User: The target is a Halobacterial output domain-containing protein from Halomicroarcula: MRHANTLEFAPETTPTVSERVIHTIADRDGISPLDISPPLFDAVDPDALDRLCGDSDVTVAFEFAGYRVTVRDGSRVELTPLDAAGD
The starting design is a nanobody: QVQLQESGGGSVQAGGSLKLSCAASGRTFSLYDIGWFRQAPGQDREFVATITAGKLEVYADSVKGRFTISRDNAKNTGYLQMNSLKPEDTAVYYCAADLVDPFIKEEEWEYWGQGTQVTVSS

The two are predicted to dock like this:
């Protein structure tokens, strides 16, 4: 029990924006977060993403895993499928 | 050292579009984050949008969905596509560049252009 990850680091009640993005895509696609490919750090710097989303008056956007990902209010993740026909 | 020059400003009717360009001279544009700020008469300069060297896009909520920032590293140029323009978008628009991870505050940016006027008539 004391070898559980609860003593290592992250607050378990406040996922990072990077974690929210991964889980939102995994949930929408019906896959494990571990199966998302390529990994998030290939598309964006996760630390920069988390830092920039700390400002509540901005929207952050990028392309990842077949989606245009939009993050609002520092935590609200929206996914829009990239549409090859829309160029 | 980077020198920045904005272009593409002008007058347009509400609902119209303009595309601003920020041409950079100097070394290694691709390493810089590019930002757009604007200042209306009698107002403080306000953040509009940033695109990082790593292609993260950040928008002020007032322009989200209407403005799109982009960059072309081969041409050493940043762009701000402004659609569905409103009279409150009237301002001088400034391009900024910086090597340090960007913030939305103007004092964190090292290099600035001289500005281009955008005027939106109702």
């Amino acid at each position: 029990m004391r070898h559980a990850n609860t003593l290592e680091f992250a607050p378990e009640t406040t996922p990072t924006v990077s974690e929210r993005v991964i889980h939102t895509i995994a949930d929408r696609d019906g896959i494990s977060p571990l199966d998302i490919s390529p990994p998030l750090f290939d598309a964006v710097d996760p630390d920069a993403l988390d830092r920039l989303c700390g400002d509540s008056d901005v929207t952050v956007a990028f392309e990842f895993a077949g989606y245009r990902v939009t993050v609002r209010d520092g935590s609200r993740v929206e996914l829009t499928p990239l549409d090859a026909a829309g160029d | 050292q980077v020198q920045l020059q904005e272009s593409g400003g002008g007058s347009v009717q509400a609902g119209g579009s303009l595309k601003l360009s920020c041409a950079a001279s100097g070394r290694t544009f691709s390493l810089y984050d590019i930002g757009w700020f604007r200042q209306a008469p009698g107002q403080d300069r306000e953040f509009v949008a940033t695109i990082t060297a790593g292609k993260l896009e950040v928008y002020a909520d007032s322009v989200k969905g209407r403005f799109t920032i982009s960059r072309d590293n081969a041409k050493n140029t940043g762009y701000l596509q402004m659609n569905s323009l409103k009279p409150e978008d009237t301002a001088v628009y400034y391009c900024a560049a910086d090597l340090v991870d960007p913030f939305i505050k103007e004092e964190e940016w090292e290099y600035w252009g001289q500005g281009t006027q955008v005027t939106v008539s109702s």
How does it sit?

Reply: Every structure and binding outcome here is computed, not measured. Numbering runs sequentially along each chain.

The binder's CDR2 lies along a target strand, with E57 and Y59 making backbone hydrogen bonds to target A61 and T59. Binder L56 and V58 rest on a hydrophobic patch that includes target V44, L52, V60 and F62. Framework D61 and K64 touch target D57 and T59, while CDR3 reaches target R51, L52, D55 and V58.

User: With G54K and V58I together, both in CDR2, is predicted binding stronger or weaker?

Reply: Stronger, so this becomes the working design. Binder I58 keeps valine's contacts with target L52, V58 and V60, and K54 grazes target F41, D42 and A43. Binder K64 gains a salt bridge to target D73, and F103 settles against target A48 and L52. Binder D101 loses its salt bridge, and L56 some packing. Neither replacement can take the credit alone.

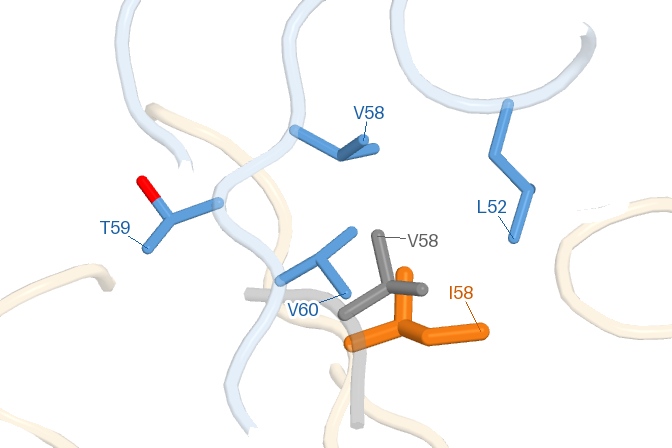
V58I beside target L52, V58, T59 and V60, with the old side chain gray, the new one orange and target residues blue. Each close-up shows one of several predicted models, with close polar atoms joined by dashes; the text goes by what most predictions agree on, which may be fewer bonds.

User: Is L56V bad news for binding?

Reply: No, predicted binding rises, and V56 joins the working design. Like leucine, it touches target V44 and F62, and binder K54 now hydrogen-bonds to the backbone of target F41. The shorter side chain may let CDR2 sit more comfortably.

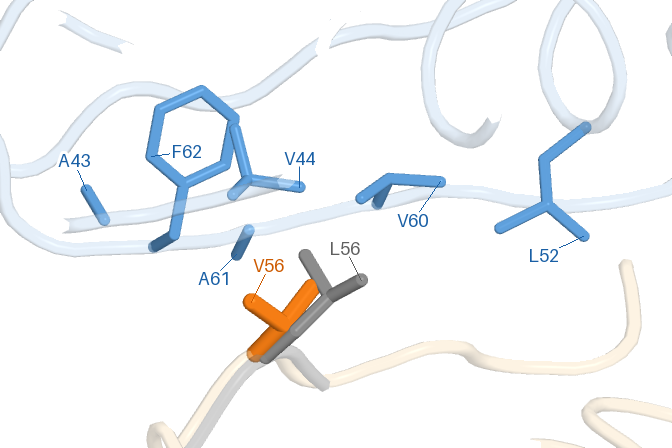
L56V with target A43, V44, L52, V60, A61 and F62.

User: True or false: V56T strengthens binding.

Reply: False; predicted binding gets far weaker. Threonine still touches target F62 but loses V44, and binder E57 stops packing against target A61. Threonine has nearly valine's shape, so the likely cost is a hydroxyl in a hydrophobic spot.

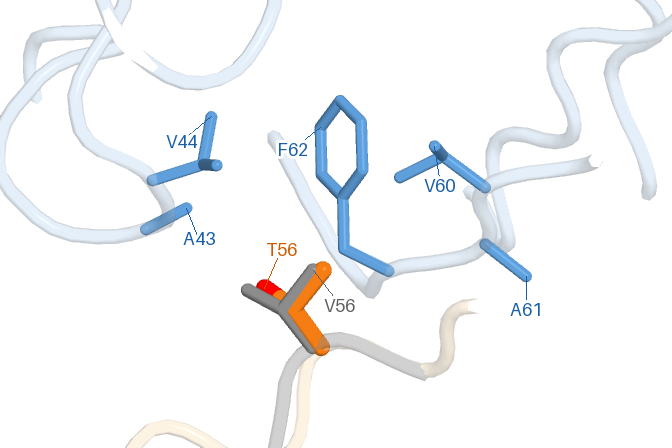
V56T with target A43, V44, V60, A61 and F62.

User: Is I58T better, worse or the same as the working design?

Reply: Far worse, in the prediction. Isoleucine nestles against target L52, V58 and V60, whereas this variant has no reliable placement. A smaller, polar side chain presumably suits that patch poorly.

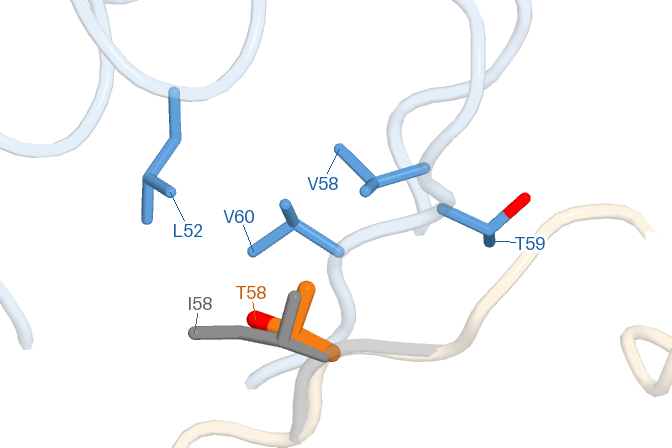
I58T laid onto the working design's pose, with target L52, V58, T59 and V60.

User: Which word fits binding with K54I, stronger or weaker?

Reply: Much weaker, as modelled. Isoleucine packs against target A43, but the hydrogen bond to target F41 disappears. A flexible, positive side chain may suit this loop position near acidic target D42 better than a branched, hydrophobic one.

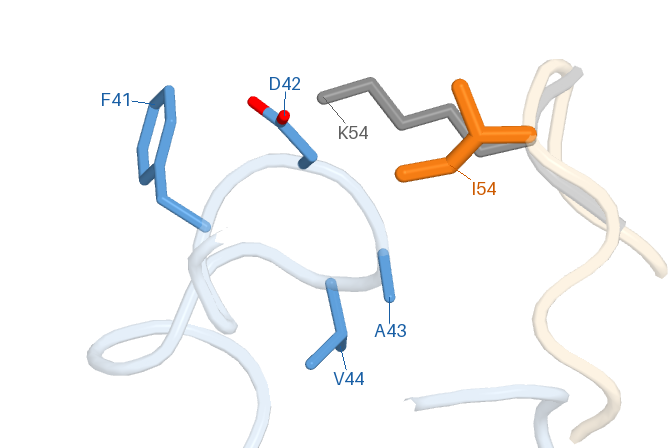
K54I with target F41, D42, A43 and V44.

User: Does I58A hurt binding?

Reply: Yes, predicted binding suffers badly. Alanine only brushes the target residues that isoleucine packs against, probably leaving a gap. Binder K64 also loses its salt bridge, and a new hydrogen bond from binder D61 to target T59 does not compensate.

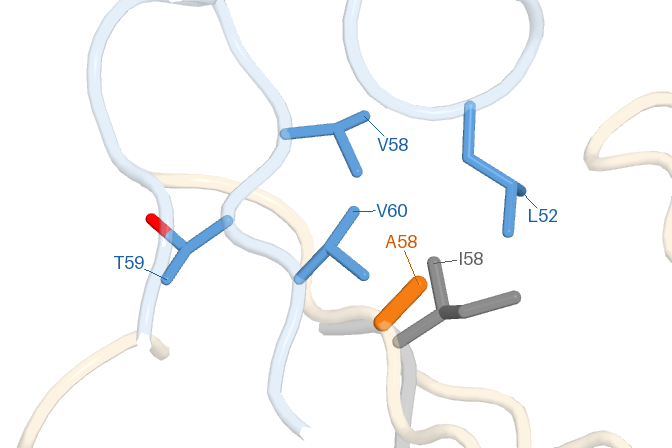
I58A with target L52, V58, T59 and V60.

User: True or false: E57I with I58L improves binding.

Reply: False; computed binding falls sharply, and no pose is trustworthy. Replacing E57 removes the charge that pairs with target R68, while leucine reshapes the side chain on the hydrophobic patch. This variant cannot separate those effects.

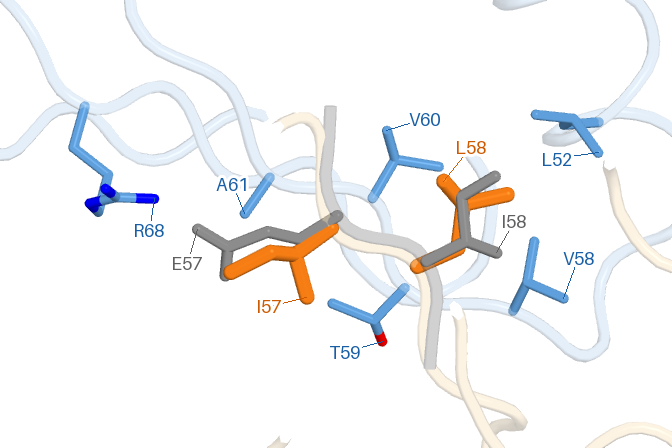
E57I and I58L with target L52, V58, T59, V60, A61 and R68.

User: How does I58N compare with the working design?

Reply: It is predicted to be far worse, with no dependable pose to inspect. Asparagine's amide needs hydrogen-bond partners, which the side chains of target L52, V58 and V60 cannot offer.

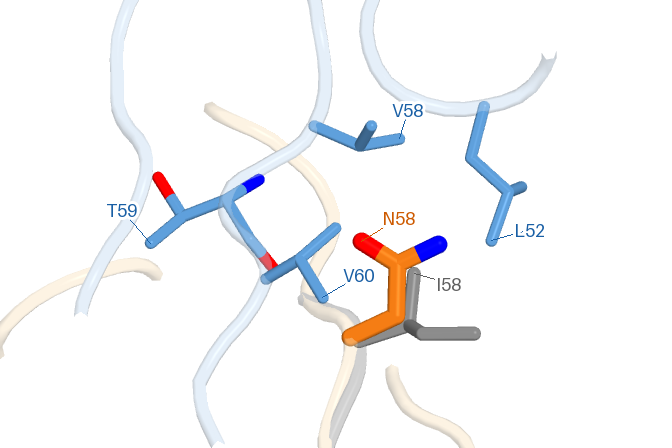
I58N laid onto the working design's pose, with target L52, V58, T59 and V60.

User: In CDR3, does F103Q make binding stronger or weaker?

Reply: Neither; the prediction is about equal, so F103 stays. The ring's packing on target A48 gives way to a glancing contact with target R51. Binder P102 gains a backbone hydrogen bond to R51, which may offset the loss.

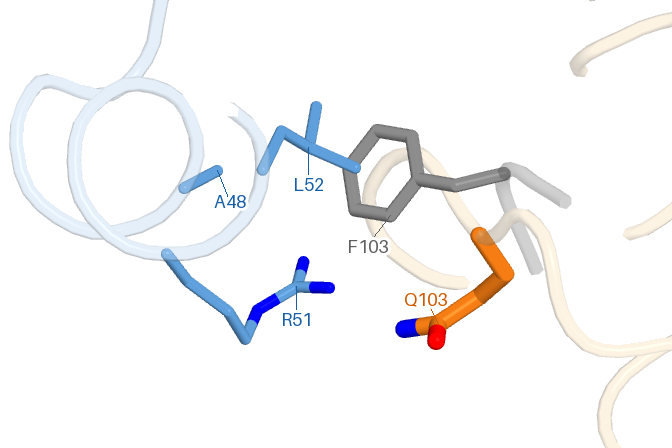
F103Q with target A48, R51 and L52.

User: Is I58M bad news?

Reply: Yes, expected binding drops steeply. Methionine keeps target L52 and V60 but loses target V58. Being hydrophobic seems insufficient here: a flexible, unbranched chain may fill the space less well.

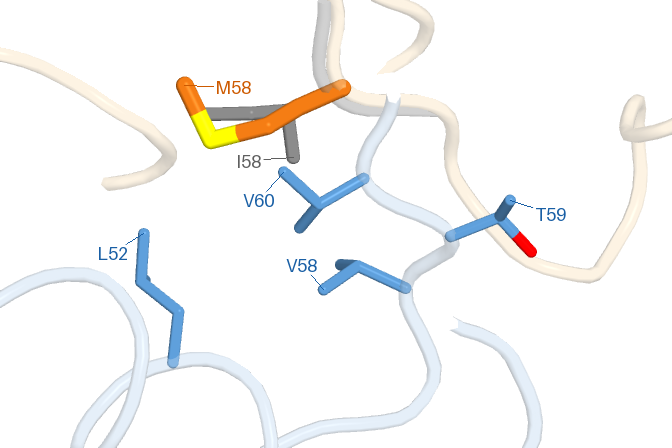
I58M with target L52, V58, T59 and V60.

User: True or false: E57M plus I58N strengthens binding.

Reply: False; predicted binding is far weaker, and the placement is uncertain. Methionine cannot form glutamate's salt bridge to target R68, but I58N alone already does comparable damage, so this says little about position 57.

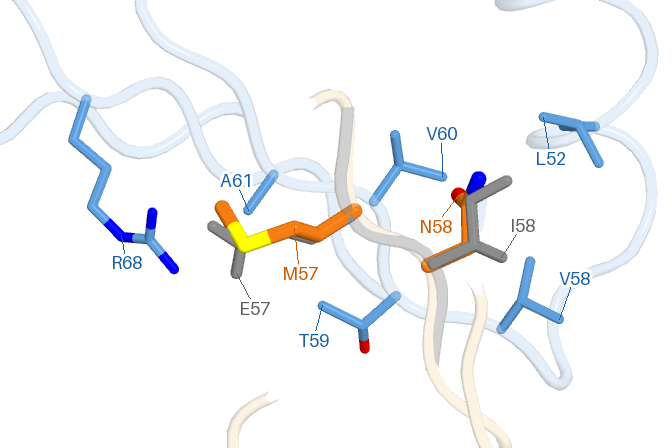
E57M and I58N laid onto the working design's pose, with target L52, V58, T59, V60, A61 and R68.

User: Is I58L by itself better, worse or the same?

Reply: Worse, as computed. Leucine keeps target L52 but loses target V58 and V60. It matches isoleucine in size while branching farther from the backbone, which points to shape. The drop is milder than with E57I added, suggesting that E57 contributes too.

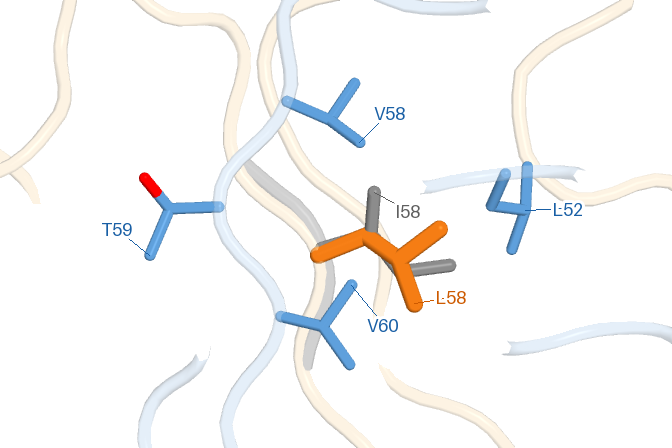
I58L with target L52, V58, T59 and V60.

User: Stronger or weaker with F103N?

Reply: Neither; modelled binding is about equal, and the working design is unchanged. Asparagine makes no lasting target contact, so phenylalanine's packing on target A48 appears dispensable.

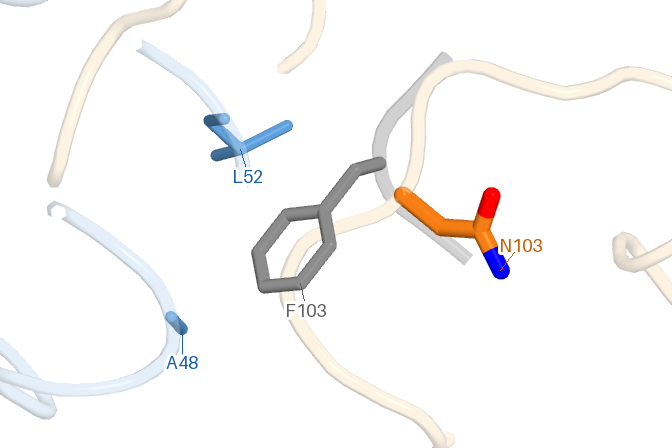
F103N with target A48 and L52.

User: Do K54T and Y59N together harm binding?

Reply: Yes, predicted binding suffers. Binder N59 keeps the backbone hydrogen bond to target T59, but T54 loses the bond to target F41 and just skims A43. Binder E57 loses its packing on target A61, while binder D61 gains contacts along the strand. Losing lysine is a plausible cause, given K54I, though neither replacement is isolated.

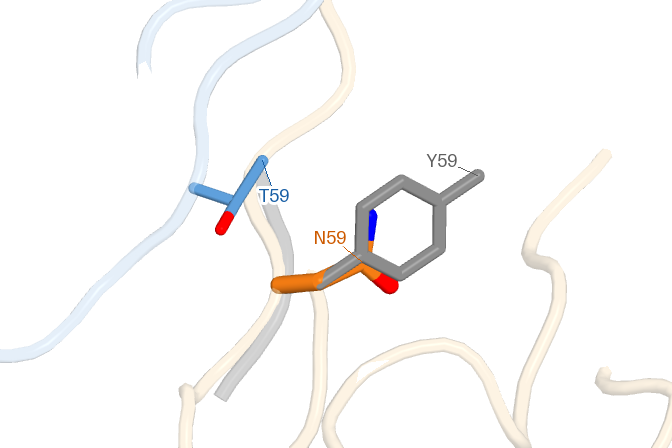
Y59N with target T59.

User: True or false: Y59R strengthens binding.

Reply: False; predicted binding is essentially unchanged, so Y59 stays. The bond to target T59 survives, as it uses the backbone. Binder D61 gains hydrogen bonds to the backbone of target V58 and T59, perhaps balancing the lost K64 salt bridge and E57 packing.

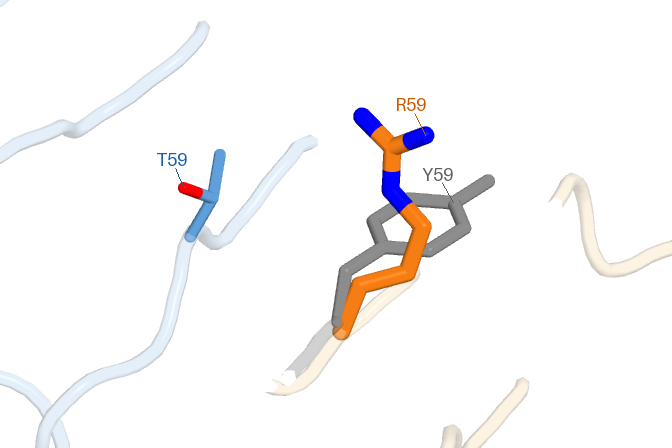
Y59R with target T59.

User: Is F103Y better, worse or the same as the working design?

Reply: Better, in the prediction, and it is carried forward. Tyrosine packs on both A48 and L52 of the target's helix, where phenylalanine touches only A48. That broader contact may explain the gain. Binder K54 loses its hydrogen bond to target F41, so that bond does not seem essential.

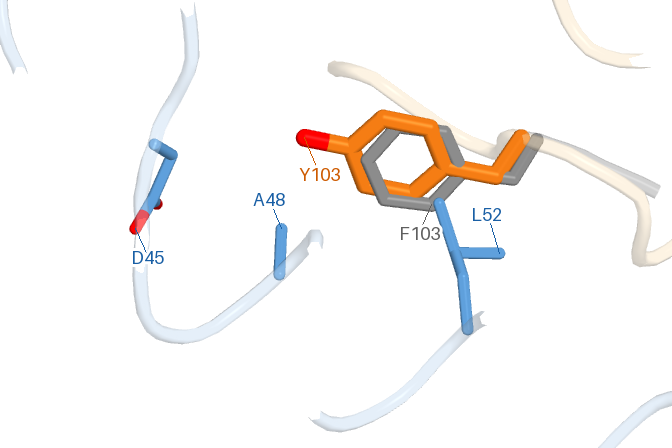
F103Y with target D45, A48 and L52.

User: Which design is best overall?

Reply: The one combining G54K, L56V, V58I and F103Y, which has a confidently modelled interface and is predicted to bind far better than the start.

Its sequence: QVQLQESGGGSVQAGGSLKLSCAASGRTFSLYDIGWFRQAPGQDREFVATITAKKVEIYADSVKGRFTISRDNAKNTGYLQMNSLKPEDTAVYYCAADLVDPYIKEEEWEYWGQGTQVTVSS

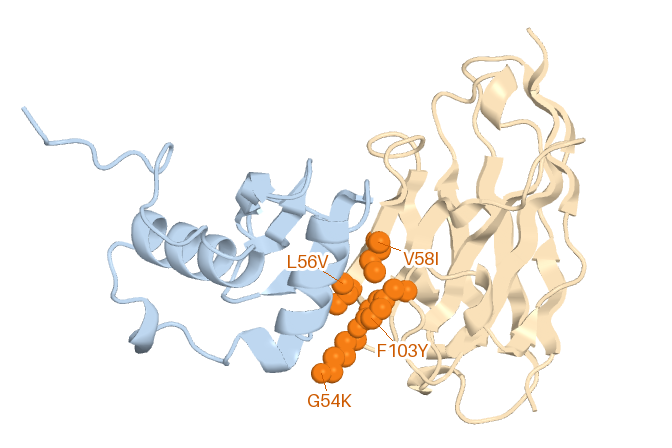
The whole final complex, with the target pale blue, the binder pale orange and side chains that differ from the start as orange spheres.

User: What does this target want from a binder?

Reply: The predictions favor a CDR2 that pairs backbone to backbone with target T59 and A61 and sets hydrophobic side chains, branched close to the backbone, beside that strand. Binder position 58 favors isoleucine against target L52, V58 and V60, and position 56 favors valine against target V44 and F62.

Around this core, they support lysine at binder position 54, tyrosine at 103 against the helix and, more tentatively, glutamate at 57 opposite target R68. Binder D61 and K64 extend the interface to target D57 and D73, though neither is varied. Position 59 accepts arginine, and 103 tolerates polar amides without gain.

The predictions disfavor polar side chains at 56 or 58, alanine, leucine or methionine at 58, and isoleucine at 54.